The target was a UBC core domain-containing protein from Eumetazoa, with the fold typical of ubiquitin-conjugating enzymes. Its sequence, possibly just one domain of the protein, was: MSGIALSRLSQERKAWRKDHPFGFVAVPTKNPDGTMNLMNWECAIPGKKGTLWEGGLYKLRMLFKDDYPSSPPKCKFEPPIFHPNVYPSGTVCLSILEEDKDWRPRLPHTRISIIVQIKQLIYKPNDNANRMDYEKRVRAQAKKFAPT

The site ran from a basic helix across the face of a sheet to the loops and C-terminal tail beside it. The starting design was a 64-residue minibinder: NDDDEDWTDAEMRMGFEVAVIWVKMPPKQAIREVRKIIKDPKLSPDFKEYLREELKEYIKENSQ

Folding the sequences together gives this model.
């Protein structure tokens, strides 16, 4: 039963068109019959100029379940990126994306909030003790993710 | 009514192409390229307005 999920995701798609973070792209994929698949979104996050992420374009997939908004989407960078809050698989590790932690299914525009928080995660200064190693790896990553 | 108009597949793909422009090109070149895209008569007025708002914000953040 995906009627509630589809209705909510359709509302969020309309809201995205009117109010989204600058430069971010989020579009539904297509089903084999050519209709929109609102359960599977292709997103792109541009590296901000003046940051270590500059020059890269970081692609992310959002996967929704039939019980959305009761459950959070799985958000996965494809290909995976190096970041403290991203597993080696590419899966984003944030408490707001965990059903039993900070996921809030009743907030309006939840997908927009997720994208804003992922944007903030990408652009946050590193708070790890190994700052120089982190910065070297992020710069190398930005070159690897430069679009062709 | 905005709710009844969807961007076409070509327009959605253009969104990704514009993201590449923002990332890949120096600011003056990126501005020129997006201005050229906005002039494309095949794009809907609603999508062009979206691009104009994106361009306006880009210029504001990258002004000298």
């Amino acid at each position: 039963m995906s009627g509630i999920a589809l209705s909510r995701l359709s509302q969020e798609r309309k809201a995205w068109r009117k109010d989204h973070p600058f430069g971010f792209v989020a579009v539904p994929t297509k089903n084999p019959d050519g209709t929109m698949n609102l359960m599977n979104w292709e997103c792109a996050i541009p590296g901000k100029k003046g940051t270590l992420w500059e020059g890269g374009l970081y692609k992310l997939r959002m996967l929704f379940k039939d019980d959305y908004p009761s459950s959070p989407p799985k958000c996965k960078f494809e290909p995976p990126i190096f970041h403290p809050n991203v597993y080696p698989s590419g899966t984003v590790c944030l408490s707001i994306l965990e059903e039993d932690k900070d996921w809030r299914p009743r907030l309006p525009h939840t997908r927009i909030s997720i994208i804003v928080q992922i944007k903030q995660l990408i652009y946050k200064p590193n708070d790890n003790a190994n700052r120089m190693d982190y910065e070297k790896r992020v710069r190398a990553q930005a070159k690897k993710f430069a679009p062709t | 009514n905005d709710d009844d108009e969807d961007w076409t597949d070509a327009e959605m793909r253009m969104g990704f192409e514009v993201a590449v422009i923002w990332v890949k090109m120096p600011p003056k070149q990126a501005i020129r390229e997006v201005r050229k895209i906005i002039k494309d008569p095949k794009l809907s007025p609603d999508f062009k307005e979206y691009l104009r708002e994106e361009l306006k914000e880009y210029i504001k953040e990258n002004s000298q």

All structures and binding effects here were computed from predicted interfaces rather than measured. A script chose the substitutions, and each mutant was built on the running best and compared with it.

The first mutant combined F to I at position 16 with Y to D at position 58. In a word, the prediction was worse. Binder F16 had covered target V25, V27, E42 and A44 on the sheet, while binder Y58 lay against target F22 and K49. The mutant had no reliable pose, so I could only suspect that losing these broad rings mattered.

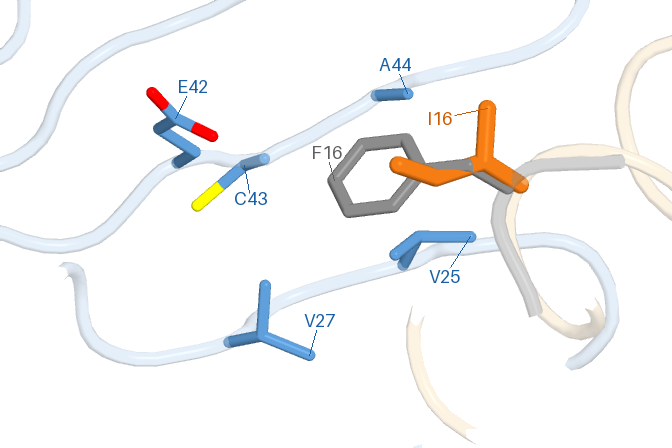
F to I at position 16 near target V25, V27, E42 and A44, with the old side chain gray, the new one orange and target residues blue. In every panel, a dashed line is a polar contact in that particular model; the text follows the consensus of the predictions, so the two can differ.

With E to D at position 5 and V to Y at position 23, the binder was predicted to hold the target far less firmly. Binder E5 had made a backbone hydrogen bond to target R17, and binder V23 had nestled among target P46, G55, G56 and P147. No trustworthy complex emerged, but tyrosine was plausibly too bulky for that niche.

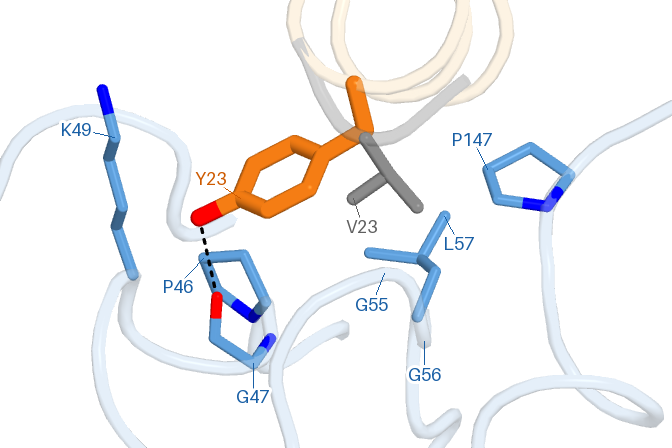
V to Y at position 23 near target P46, G55, G56 and P147.

Predicted binding after G to L at position 15 was stronger, and this became the running best. The glycine had only grazed target V25, whereas leucine rested against it. That probably buried more nonpolar surface, and replacing glycine also tends to steady a helix. Elsewhere, binder Y50 gained contact with target R17 and a hydrogen bond to target H20, while links from binder D6 to target R17 and binder W22 to target K49 disappeared.

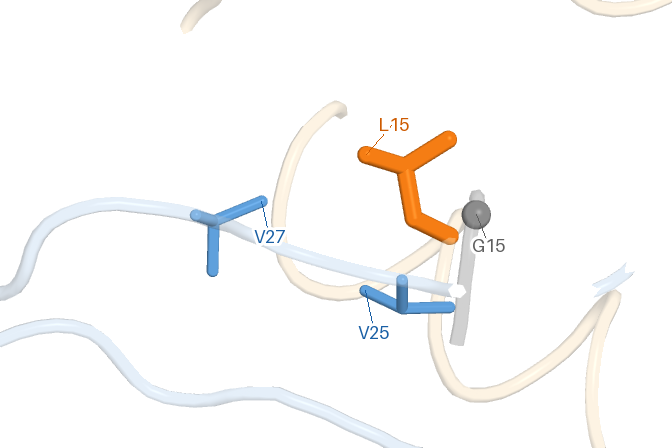
G to L at position 15 beside target V25 and V27.

I'd sum up E to Q at position 5 plus R to K at position 13 as neutral in the prediction, so neither was kept. Binder Q5 retained the bond to target R17, as suits an interaction made through the backbone. Binder position 13 had no lasting contact with either side chain.

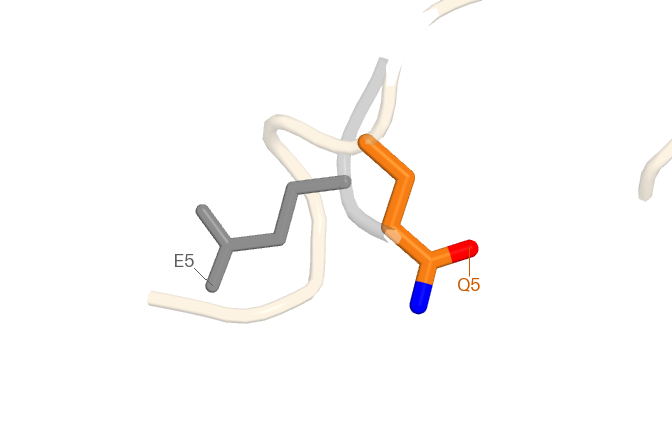
E to Q at position 5, with no target residue near enough to draw.

With D to Q at position 6 and V to Q at position 23, the modelled hold was less firm. Binder position 6 traded its salt bridge with target R13 for contact with target T35 and M36. Binder Q23 hydrogen-bonded to the backbone of target G56 but left target P46 and P147, perhaps a poor exchange for nonpolar contact with two proline rings.

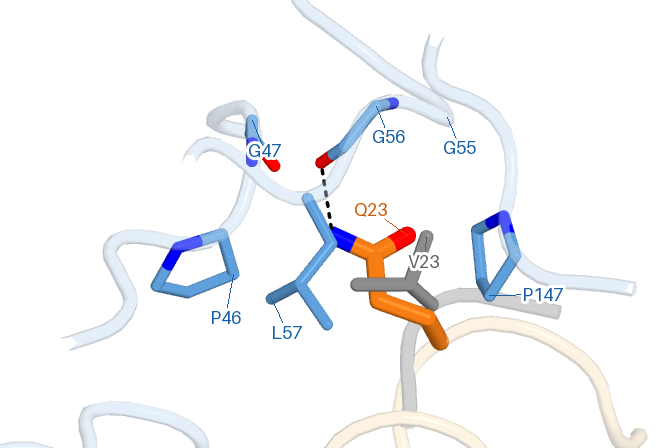
V to Q at position 23 near target P46, G55, G56 and P147.

Computed binding after Y to F at position 58 was about the same, and the tyrosine stayed. Either ring leaned on target F22, suggesting that the hydroxyl added little.

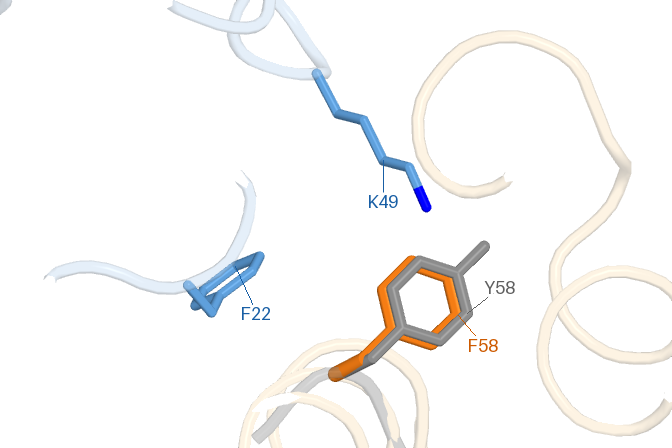
Y to F at position 58 near target F22 and K49.

The predicted verdict on A to G at position 19 with E to M at position 54 was far worse. Binder A19 had touched target L57, and binder E54 had hydrogen-bonded to target H20 and the backbone of target G23. The new pose was too uncertain to read, though glycine lacks alanine's methyl group and methionine is a poor hydrogen-bond partner.

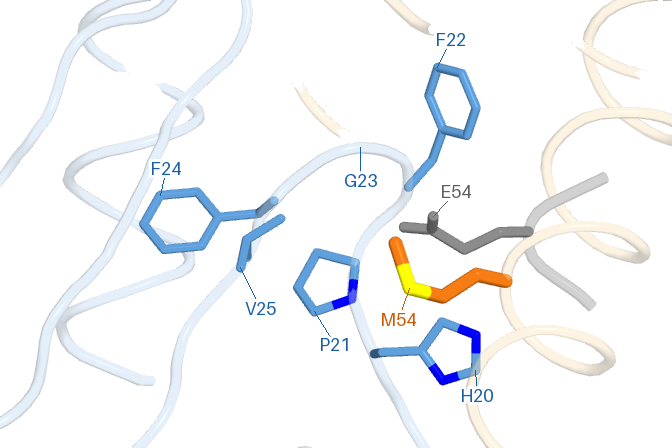
E to M at position 54 near target H20, F22 and G23.

With D to F at position 6, V to R at position 23 and Y to F at position 58, the expected grip was far looser. The binder could not be placed with confidence. Since the change at 58 had been neutral alone, suspicion fell on giving up the salt bridge to target R13, or on putting a long, charged side chain beside target P46 and P147.

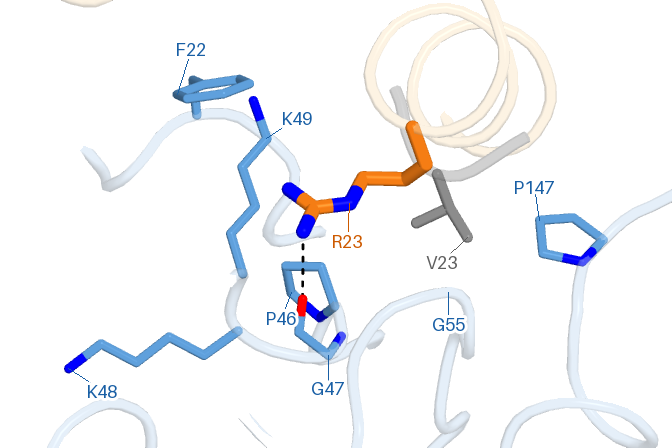
V to R at position 23 near target P46, G55 and P147.

Modelled binding after L to Y at position 15 and Y to I at position 50 was weaker. Binder Y15 touched target V25 and V27 and hydrogen-bonded to target W16 and the backbone of target F24. However, binder I50 kept target R17 but lost target H20, binder F16 slipped off target E42 and A44, and binder A19 left target L57. The new contacts may have come at the expense of the helix's fit on the sheet.

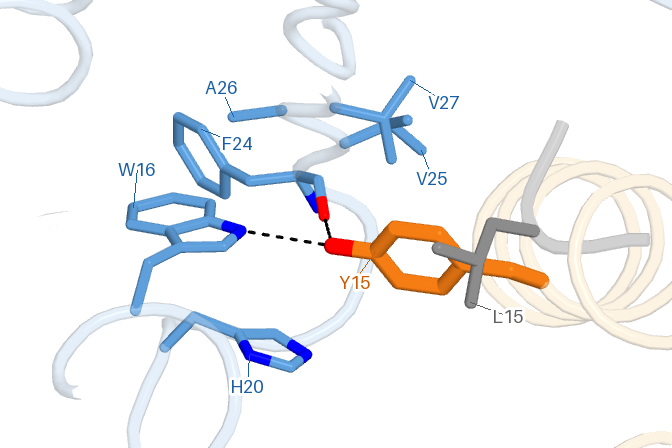
L to Y at position 15 near target W16, F24, V25 and V27.

For E to D at position 5, M to F at position 12 and F to V at position 16, the computed answer was worse. Binder D5 added a salt bridge to target K14, and binder F12 extended from target V27 to P28. But binder V16 merely brushed target V25, and uncovering the sheet seemed the likeliest cost.

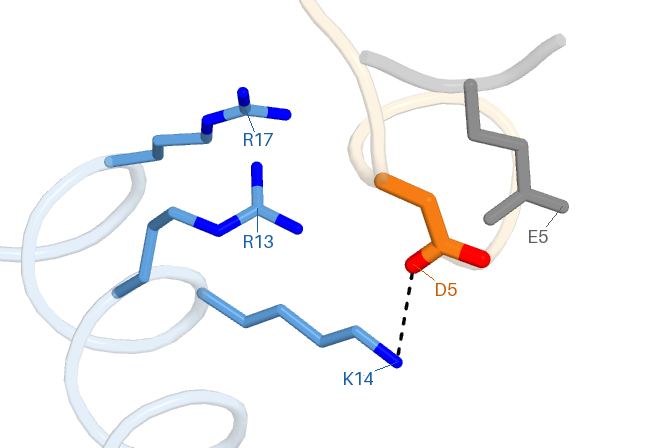
E to D at position 5 near target R13, K14 and R17.

With F to L at position 16 and E to L at position 54, the binder was predicted to hold less firmly. Binder L16 reached only target V25, and binder L54 could not replace the hydrogen bonds to target H20 and G23. Leucine apparently offered too little breadth at one position and no polar group at the other, though their effects could not be separated.

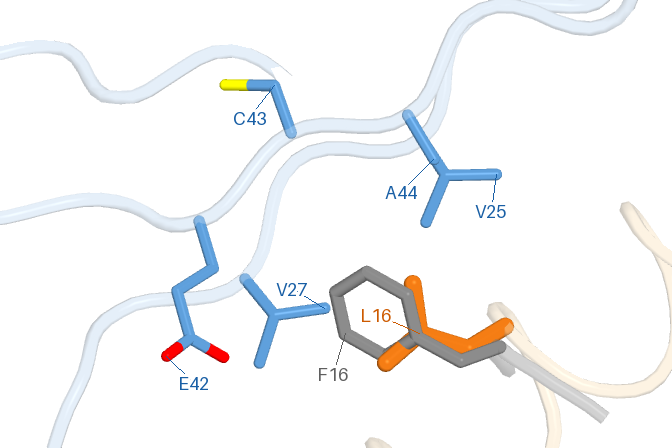
F to L at position 16 near target V25, V27, E42 and A44.

Binding after E to Y at position 5 and Y to L at position 50 was computed to be weaker. Binder Y5 met target M36 instead of bonding to target R17, and binder L50 hardly reached target R17 or H20. Binder E54 also lost its bond to target G23, so this polar edge of the site seemed to have loosened.

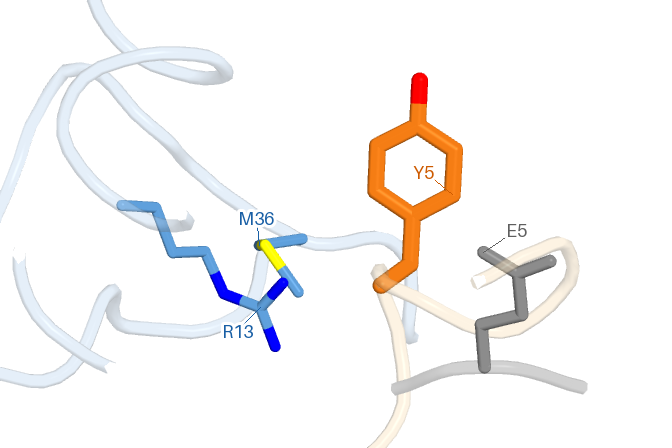
E to Y at position 5 near target R13 and M36, with the old binder laid onto the new pose.

My word for the prediction on V to A at position 20 plus E to R at position 61 would be better, and both were carried forward. Binder A20 still touched target P147. Binder E61 had made no consistent contact, but R61 lay against target F22. Arginine's flat, charged end suits an aromatic ring, which may explain the gain, although neither substitution was tried alone.

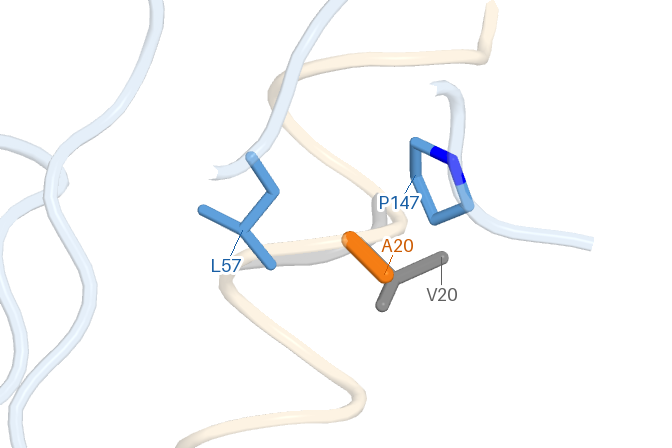
V to A at position 20 near target L57 and P147.

With D to F at position 3, E to R at position 5 and D to E at position 6, the modelled hold was firmer, giving a new running best. Binder F3 gained a backbone hydrogen bond to target R17, and binder R5 made such bonds to target R13 and R17, which E5 had by then only skimmed. Binder position 6 switched its salt bridge from target R13 to K30, which binder D9 let go. The loop perhaps sat better along the target helix, even though binder L15 lost target V25 and binder Y50 lost its bond to target H20.

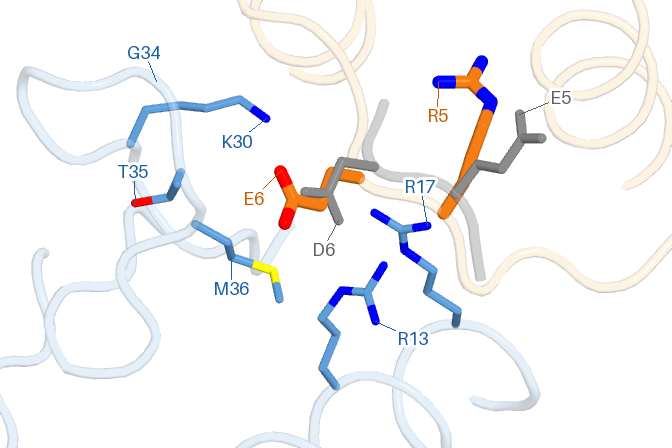
D to E at position 6 and E to R at position 5 near target R13, R17, K30 and M36.

Predicted binding after E to R at position 53 and K to R at position 56 was stronger, so both joined the running best. Neither position had engaged the target steadily, and binder R56 still did not. Binder R53, however, hydrogen-bonded to the backbone of target R17 and K18, making it the likelier contributor: arginine can reach exposed carbonyls even in a basic patch.

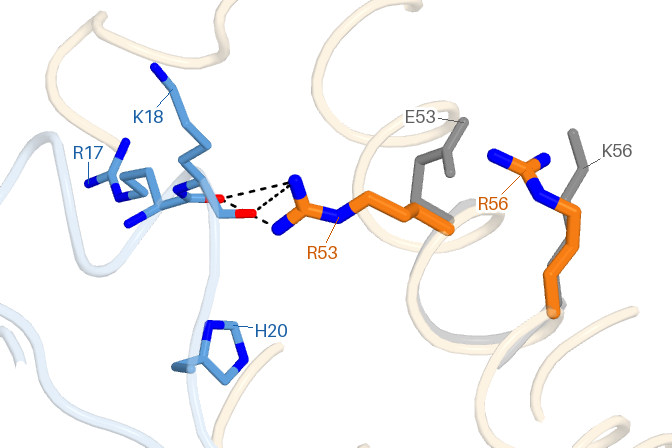
E to R at position 53 and K to R at position 56 near target R17, K18 and H20.

F to W at position 3 with E to F at position 54 came out worse in the prediction. Binder W3 kept the backbone bond to target R17. Binder F54 touched target H20 and F22 but gave up the hydrogen bond to H20, and binder E6 lost its salt bridge to target K30. Those polar losses may have outweighed the ring contacts, even with binder Y50 bonding to target H20 again.

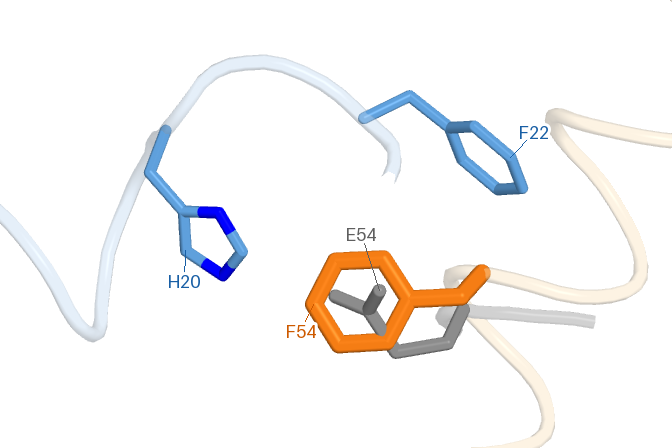
E to F at position 54 near target H20 and F22.

With R to Y at position 5, V to W at position 23 and E to W at position 57, the binder was expected to hold far less firmly. The original residues had contacted target R17, the P46 and P147 pair, and F22, respectively. No dependable pose remained to explain the drop, though crowding at binder position 23 would fit the earlier mutants.

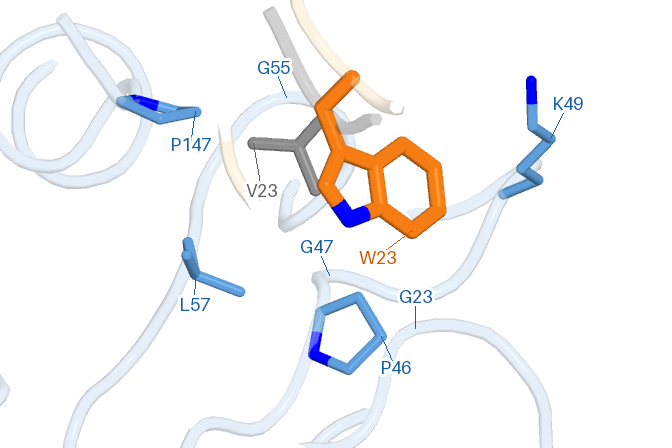
V to W at position 23 near target P46, G55 and P147.

The overall best carried binder substitutions D3F, E5R, D6E, G15L, V20A, E53R, K56R and E61R. It was predicted to bind far better than the start, with a confidently modelled interface: NDFDREWTDAEMRMLFEVAAIWVKMPPKQAIREVRKIIKDPKLSPDFKEYLRRELREYIKRNSQ

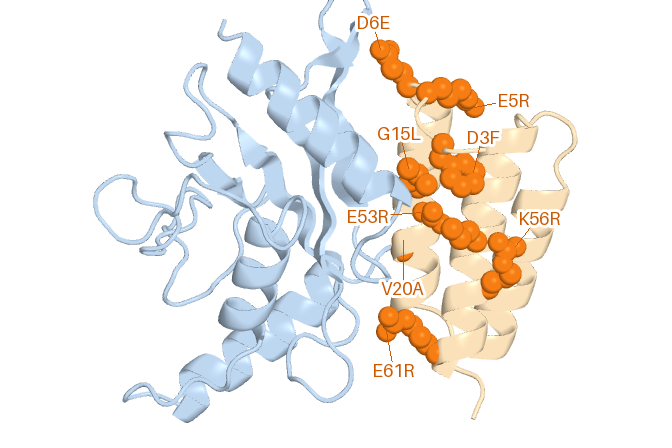
The final complex, with the target pale blue, the binder pale orange and side chains that differ from the start as orange spheres.

Overall, the predictions favored a broad ring at binder position 16 over target V25, V27, E42 and A44, and a compact nonpolar residue at binder position 23 against target P46 and P147. Leucine beat glycine at binder position 15, the only gain traced to a single substitution. Target F22 was flanked by binder W22, E57, R61 and a ring at position 58, where tyrosine and phenylalanine did equally well.

Along the polar edge, the predictions favored binder Y50 against target R17, binder R53 reaching the target helix's backbone, and binder E54 hydrogen-bonding to target H20. The binder's N-terminal loop did best with backbone bonds to target R13 and R17 and an acid at position 6 facing target K30. The binder changes to avoid appeared to be aliphatic residues at 16 or 50, bulky or polar ones at 23, and nonpolar ones at 54, though each was only tried alongside other substitutions.